Q: The target is the bacterial ribosome-associated translation inhibitor RaiA: MKLTITSRHFKAGEELESLVREALEHVRSFHDGVIGADVVLERANNACSAEFVLKLNGKTLVAKETAEDFFKAIHGAREALVRQIRKLKTKEQRWER

The starting nanobody, numbered sequentially along its chain, is: QVQLVESGGRLVQTGGSLRLSCAASGDTSRVLAYGWFRQAPGKEREFVAAINVKDGSTYYADSVAGRFTISRDNAKNTVALQMNSLKPEDTAIYYCAALSLTRTGNTVFYWGQGTQVTVSS

Predicted complex (target, then binder):
Amino acid sequence: MKLTITSRHFKAGEELESLVREALEHVRSFHDGVIGADVVLERANNACSAEFVLKLNGKTLVAKETAEDFFKAIHGAREALVRQIRKLKTKEQRWER
Amino acid sequence: QVQLVESGGRLVQTGGSLRLSCAASGDTSRVLAYGWFRQAPGKEREFVAAINVKDGSTYYADSVAGRFTISRDNAKNTVALQMNSLKPEDTAIYYCAALSLTRTGNTVFYWGQGTQVTVSS
Repeated sequence: MKLTITSRHFKAGEELESLVREALEHVRSFHDGVIGADVVLERANNACSAEFVLKLNGKTLVAKETAEDFFKAIHGAREALVRQIRKLKTKEQRWER
Repeated sequence: QVQLVESGGRLVQTGGSLRLSCAASGDTSRVLAYGWFRQAPGKEREFVAAINVKDGSTYYADSVAGRFTISRDNAKNTVALQMNSLKPEDTAIYYCAALSLTRTGNTVFYWGQGTQVTVSS
């Protein structure tokens, strides 16, 4: 899939960017229609935020989490996307009946 | 540089409890948070729990919330994961992790080598 990672007000290391990639591969495993994601990481005012804009065919899912560290921010955004995907897939299955 | 060594992984029965420990050493003065991740066979590594160094706040993956507790002993520089009500799906290699700042304000991630937890039915 096509992935863009932007870091604002700090420089992200390769391991943090790899954690983002791993999170997105996890999200992608829940829906075959994921075509890409734009991720913005920001560290400001002693806060870490991760905003995931997930691109599906014809739809966009967005999750943004702010926390004291990037573990929580990235994980929270990942889990929010998974919940949105599960809800979307349940709706799709009902329509496909 | 931060070094992390996990211990405590073993075989337990469904419904049982287990406590994992992680010893942190080296330059831990810039660590922002400690966490636990796990990886089951054939699956991607997933987040389990984390604890913020500054204020001690904790957060958990939905799959373990209410069953697992992360804690930290500042004096011993250790992080623990208490795992209760274990299920077969908790079977994995558990990794301790540290998110740290460099001197220039960038981030760096340290990982332990992992400890195996197996939950039998």

A: However plausible they seem, the structures and binding effects described here are predictions, not measurements.

Q: What happens when the nanobody changes leucine 32 to methionine and tyrosine 59 to glutamate?

A: The design ranks lower. In the parent sequence, Leu32 touches the target's Arg43, while Tyr59 lies against target Asp69, Phe71 and Lys72, hydrogen bonding to Asp69 and the Lys72 backbone. Glutamate removes the ring and may repel Asp69, though the mutant cannot be placed reliably.

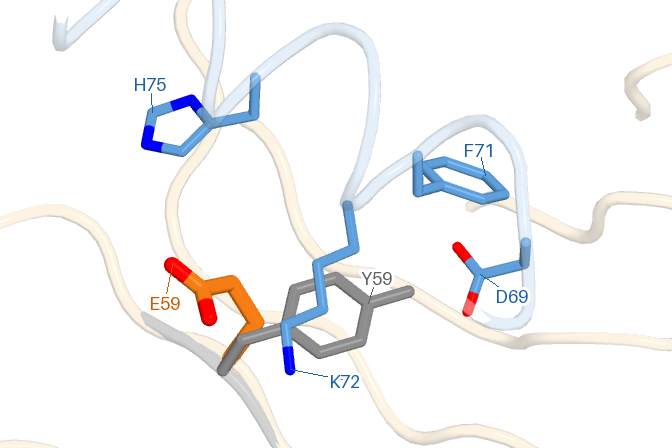
Tyrosine 59 to glutamate near target Asp69, Phe71 and Lys72, with the old side chain gray, the new one orange and target residues blue. In every panel, a dashed line is a polar contact in that particular model; the description keeps to bonds found in a majority of the models.

Q: What about asparagine 52 to glycine with phenylalanine 109 to arginine?

A: Predicted binding is reduced. The binder's Asn52 rests against target Glu68, and its Phe109 against target Glu15, Leu19 and Phe71. The new contacts are uncertain, but glycine gives up a side chain and arginine probably brings charge into a largely hydrophobic patch.

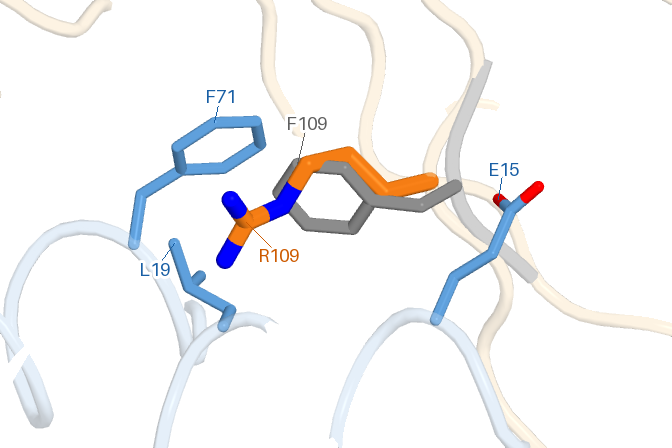
Phenylalanine 109 to arginine, with target Glu15, Leu19 and Phe71.

Q: And asparagine 52 to glycine with phenylalanine 109 to tyrosine?

A: This also ranks below the parent sequence, with no dependable placement. Tyrosine keeps the ring but adds a hydroxyl that may not suit target Leu19 and Phe71. The shared glycine could equally account for both results.

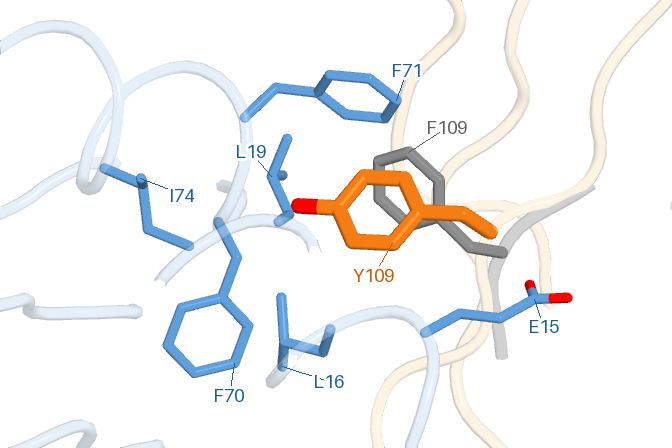
Phenylalanine 109 to tyrosine, with target Glu15, Leu16, Leu19 and Phe71.

Q: How do tyrosine 59 to glutamine and leucine 99 to isoleucine fare?

A: Predicted affinity falls. Glutamine lacks the flat ring of the binder's Tyr59, and isoleucine branches differently from its Leu99, which fits against target Phe70 and Phe71. Either could loosen the packing, but the modelled complex is too uncertain to tell.

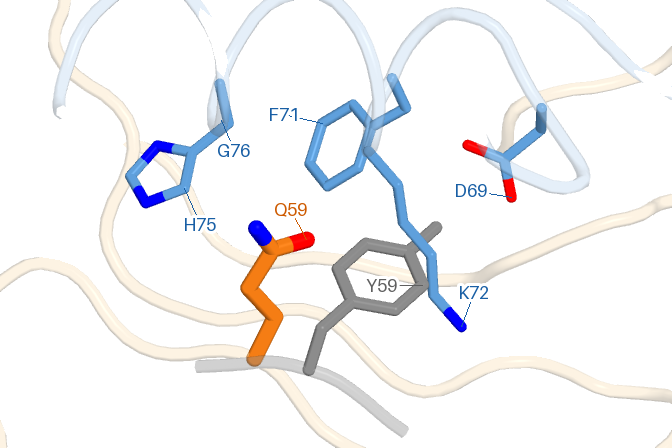
Tyrosine 59 to glutamine, with target Asp69, Phe71, Lys72 and His75.

Q: What follows from alanine 50 to leucine and serine 57 to glutamate?

A: The pair ranks lower. The binder's small Ala50 sits against target Phe71, so leucine may crowd it. Its Ser57 only grazes target Glu68, which another acid might repel. Both ideas are inferences, since the mutant's position is unresolved.

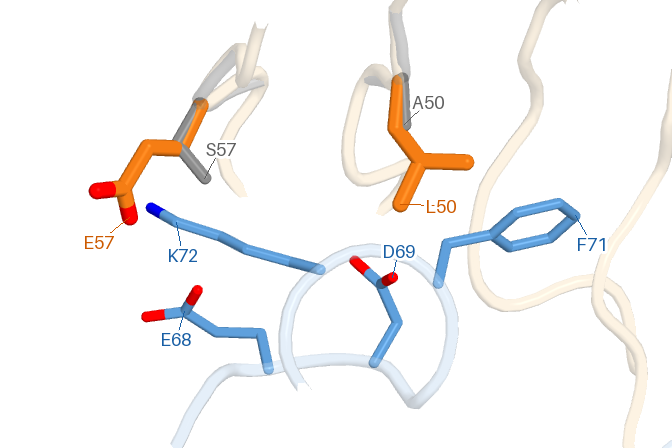
Alanine 50 to leucine and serine 57 to glutamate, with target Glu68, Asp69, Phe71 and Lys72.

Q: What about aspartate 55 to serine and asparagine 106 to serine?

A: Predicted binding is reduced. Replacing the binder's Asp55 should relieve repulsion from target Glu68, but any benefit is hidden. Its Asn106 touches target Lys11 and hydrogen bonds to that residue's backbone; serine may be too short to stay in contact. No reliable structure settles this.

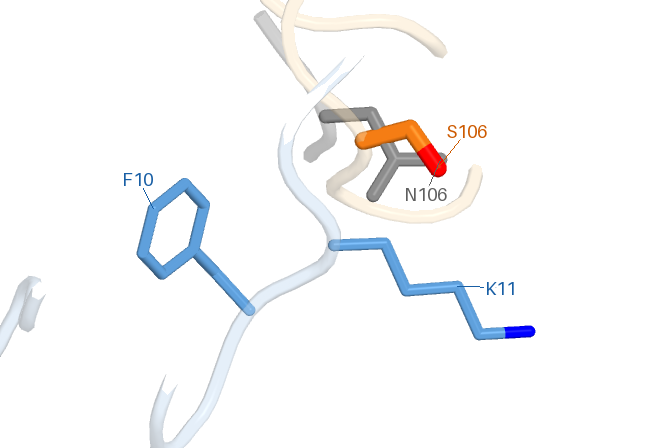
Asparagine 106 to serine, with target Phe10 and Lys11.

Q: And aspartate 55 to glutamate with threonine 107 to serine?

A: That design ranks lower, and its contacts are unclear. Glutamate retains the negative charge near target Glu68. The binder's Thr107 nestles among target Phe10, Leu16 and Phe70, and losing its methyl group probably leaves that nonpolar site less well filled.

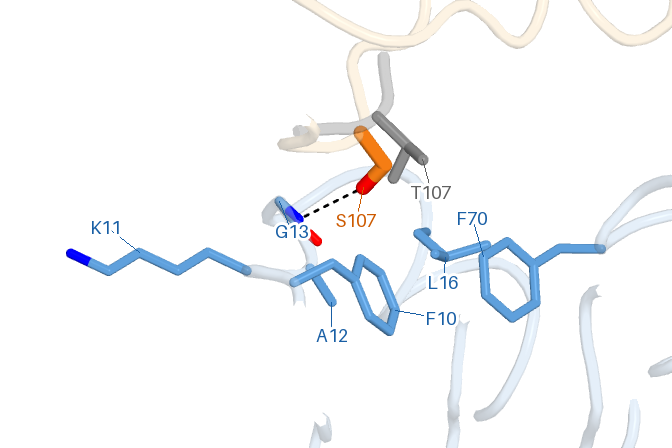
Threonine 107 to serine, with target Phe10, Leu16 and Phe70.

Q: What do asparagine 52 to arginine and asparagine 106 to glycine do?

A: Predicted affinity falls. Arginine is much longer than the asparagine that meets target Glu68, and opposite charge alone does not ensure a fit. Glycine removes the side chain that meets target Lys11. Without a trustworthy arrangement, neither mutation can be singled out.

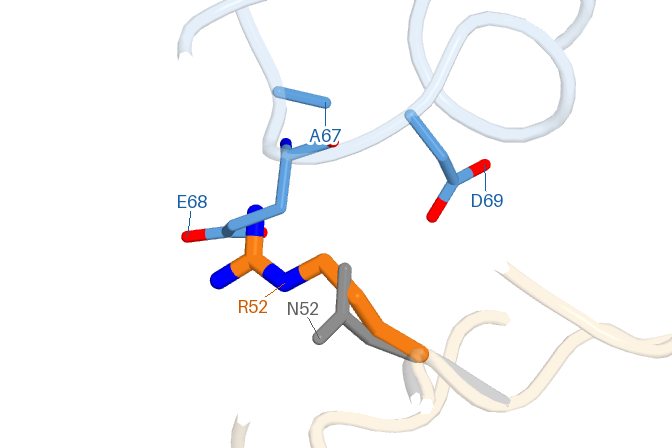
Asparagine 52 to arginine, with target Ala67, Glu68 and Asp69.

Q: How about asparagine 106 to arginine and phenylalanine 109 to arginine?

A: Predicted binding is reduced, with no clear binding mode. One arginine may be repelled by target Lys11, and the other replaces the ring that covers target Leu19 and Phe71. Any attraction to nearby target Glu15 seems not to compensate.

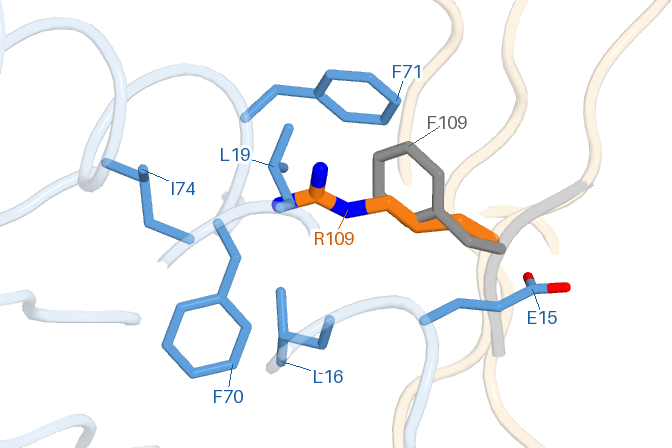
Phenylalanine 109 to arginine, with target Glu15, Leu16, Leu19, Phe70 and Phe71.

Q: What comes of tyrosine 59 to asparagine and leucine 99 to phenylalanine?

A: The design ranks lower. Asparagine is unlikely to span target Asp69, Phe71 and Lys72 as tyrosine does, while phenylalanine may be too bulky beside target Phe70 and Phe71. Where the new side chains settle is uncertain.

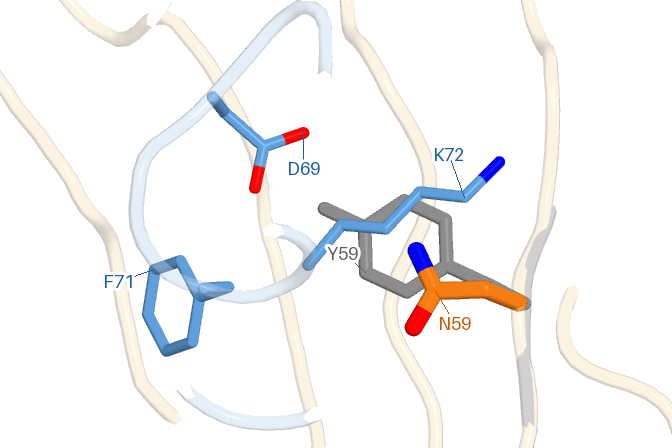
Tyrosine 59 to asparagine, with target Asp69, Phe71 and Lys72.

Q: And asparagine 106 to methionine with threonine 107 to leucine?

A: Predicted affinity rises sharply, and this becomes the parent sequence. The binder's Met106 gives up asparagine's hydrogen bond but lies against target Phe10 as well as Lys11. Its Leu107 keeps threonine's contact with target Phe70, though not with Phe10 or Leu16, and forms a backbone-to-backbone hydrogen bond with Lys11.

Elsewhere, binder Asp62 reaches target His26 and binder Phe109 reaches target Ala12, while binder Phe37 leaves target Leu19. Larger nonpolar side chains plausibly seat this part of the CDR3 loop better, but the credit belongs to the pair.

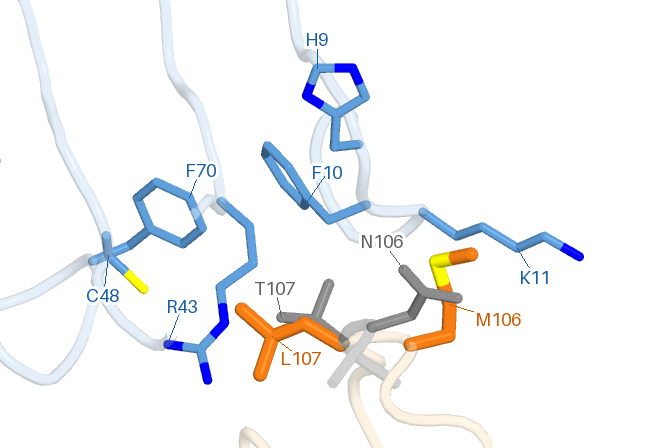
Asparagine 106 to methionine and threonine 107 to leucine, with target Phe10, Lys11 and Phe70.

Q: What about asparagine 52 to histidine and serine 57 to glutamate?

A: This ranks far lower than the new parent sequence. There, binder Asn52 hydrogen bonds to target Asp69, and binder Ser57 brushes target Lys72. Histidine may not fit asparagine's space, and glutamate adds charge near the target's acidic Glu68 and Asp69. The mutant's own contacts remain undetermined.

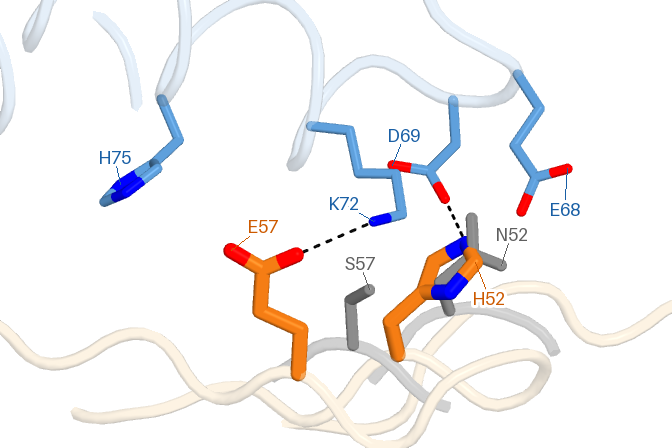
Asparagine 52 to histidine and serine 57 to glutamate, with target Glu68, Asp69 and Lys72.

Q: How do leucine 101 to asparagine and phenylalanine 109 to leucine fare?

A: Predicted binding is improved, and both mutations are kept. The binder's Leu101 hardly reaches target Arg43, whereas polar Asn101 hydrogen bonds to it. Its Leu109 keeps phenylalanine's contacts with target Glu15, Leu16 and Phe71 and trades Ala12 for Leu19, suggesting that this site needs a hydrophobic group but not a ring.

The nanobody also shifts. Its Phe37 regains target Leu19, its Phe47 moves from Leu19 to target His75, and its Asn52 switches its hydrogen bond from target Asp69 to the Glu68 backbone. A salt bridge between binder Asp55 and target Lys72 is lost. The gain cannot be assigned to one change.

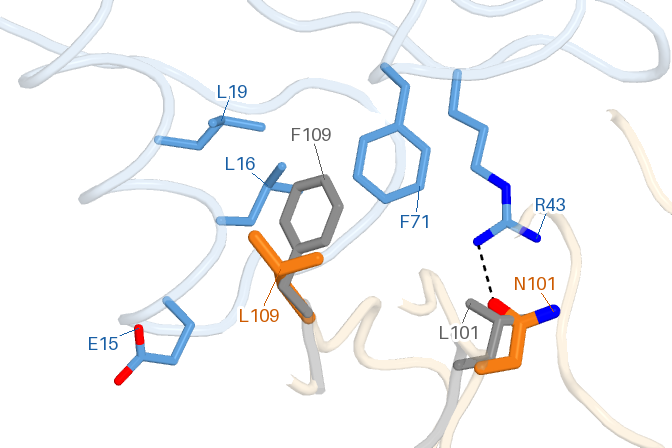
Leucine 101 to asparagine and phenylalanine 109 to leucine, with target Leu16, Leu19, Arg43 and Phe71.

Q: What do valine 31 to threonine and valine 108 to lysine do?

A: The design ranks higher and becomes the parent sequence. Neither position makes a steady contact with the target before or after. Both mutations make the binder more polar, but the contacts do not explain the gain.

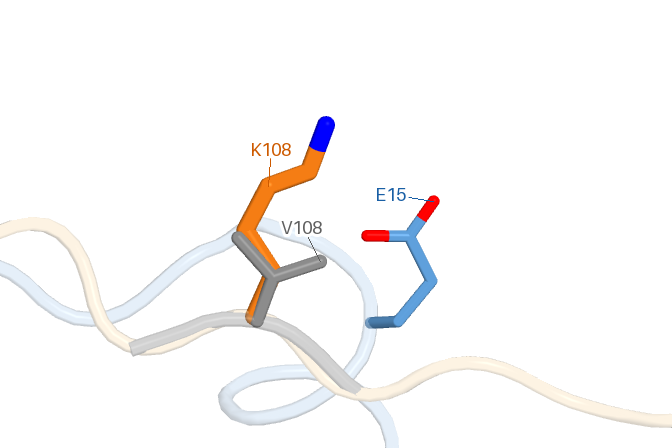
Valine 108 to lysine, with target Glu15.

Q: And tyrosine 59 to glutamate with glycine 105 to tryptophan?

A: Predicted affinity falls steeply. The binder's Tyr59 now lies against target Lys72 and His75, and glutamate probably cannot replace that ring. Its Gly105 only skims target Lys11, where tryptophan could clash or distort the loop. The mutant has no convincing fit to examine.

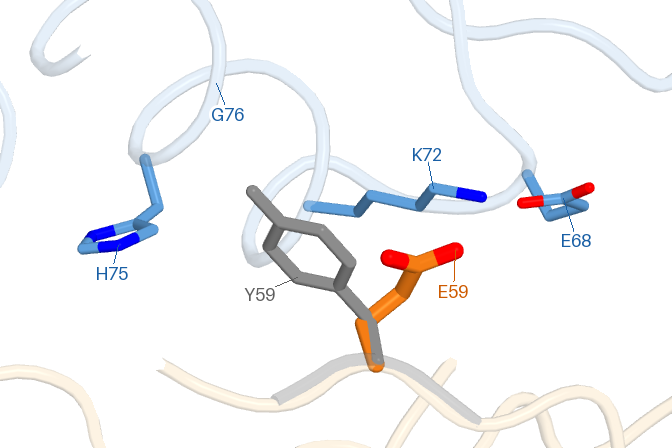
Tyrosine 59 to glutamate, with target Glu68, Lys72 and His75.

Q: What about tyrosine 59 to isoleucine and leucine 109 to glutamine?

A: Predicted binding is greatly reduced, and the complex is poorly defined. Isoleucine is hydrophobic but offers no flat face to target Lys72 and His75. Glutamine puts a polar amide where leucine meets target Leu16, Leu19 and Phe71, which is probably costly.

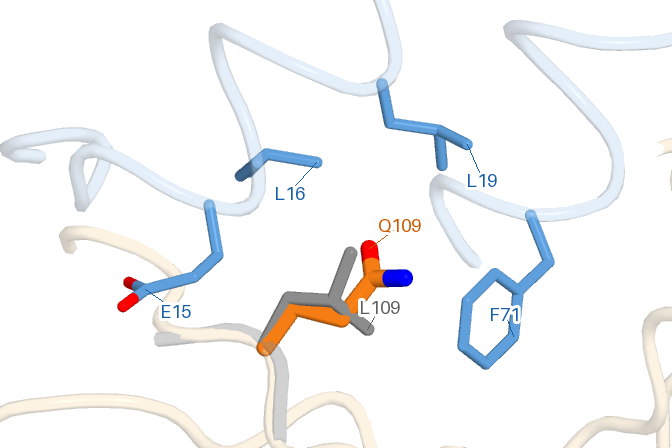
Leucine 109 to glutamine, with target Glu15, Leu16, Leu19 and Phe71.

Q: How about lysine 54 to valine and tyrosine 59 to glutamine?

A: That ranks far lower. The binder's Lys54 hydrogen bonds to target Asn46, which valine's side chain cannot do, and the ring facing target Lys72 and His75 is gone again. Either loss may matter, as the new geometry is unreliable.

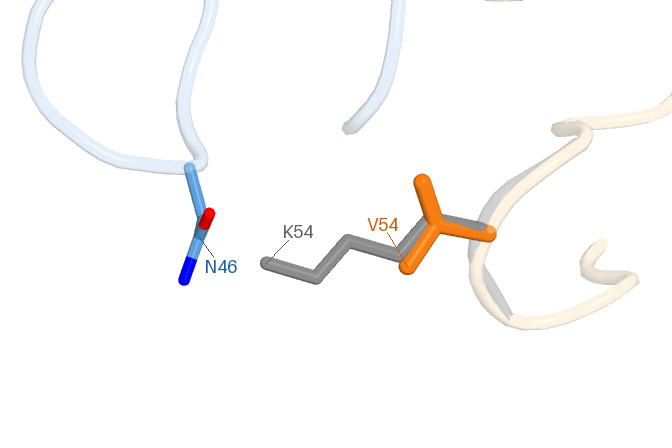
Lysine 54 to valine, with target Asn46.

Q: What happens with serine 57 to asparagine and alanine 97 to lysine?

A: Predicted affinity falls by a wide margin. The binder's Ser57 scarcely meets target Glu68, but its Ala97 sits directly against target Phe71. A long, charged lysine there seems the likelier problem, although the mutant cannot be positioned with confidence.

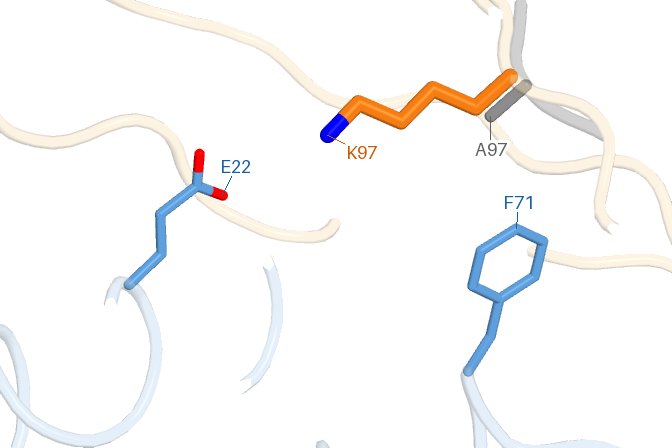
Alanine 97 to lysine, with target Glu22 and Phe71.

Q: Which design ranks highest overall?

A: The one carrying Thr31, Asn101, Met106, Leu107, Lys108 and Leu109 ranks far above the start and has a confidently predicted interface. Its sequence is: QVQLVESGGRLVQTGGSLRLSCAASGDTSRTLAYGWFRQAPGKEREFVAAINVKDGSTYYADSVAGRFTISRDNAKNTVALQMNSLKPEDTAIYYCAALSNTRTGMLKLYWGQGTQVTVSS

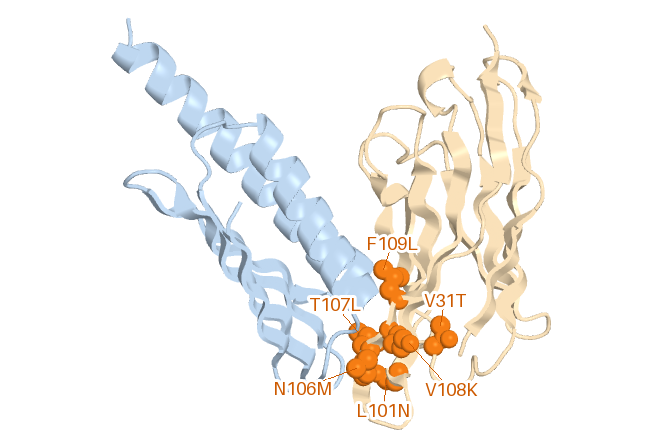
The whole final complex, with the target pale blue, the binder pale orange and side chains that differ from the start as orange spheres.

Q: What does this target want from a binder?

A: The predictions favor close nonpolar packing around target Phe71 and neighboring Leu16, Leu19 and Phe70. The binder surrounds Phe71 with small Ala33, Ala50 and Ala97 and larger Phe37, Leu99 and Leu109. Its hydrophobic Met106 and Leu107 follow the target loop from Phe10 to Gly13. In the final model, Leu107 touches target Phe10, Leu16 and Phe70 and bonds backbone to backbone with Lys11 and Gly13.

Around this core, they favor polar partners: binder Asn101 for target Arg43, Lys54 for target Asn46, Asn52 for the target's Glu68 backbone, Glu44 for target His26 and Arg45 for target Glu22. They also favor keeping the binder's aromatic Tyr59 against target Lys72 and His75, since every design replacing it ranks lower.

On the binder, they argue against polar or charged groups at 109, bulk at 50 and 97, glutamate at 57, smaller side chains at 106 and 107, and replacing Asn52 or Leu99. Because the mutations all come in pairs, each preference remains an inference.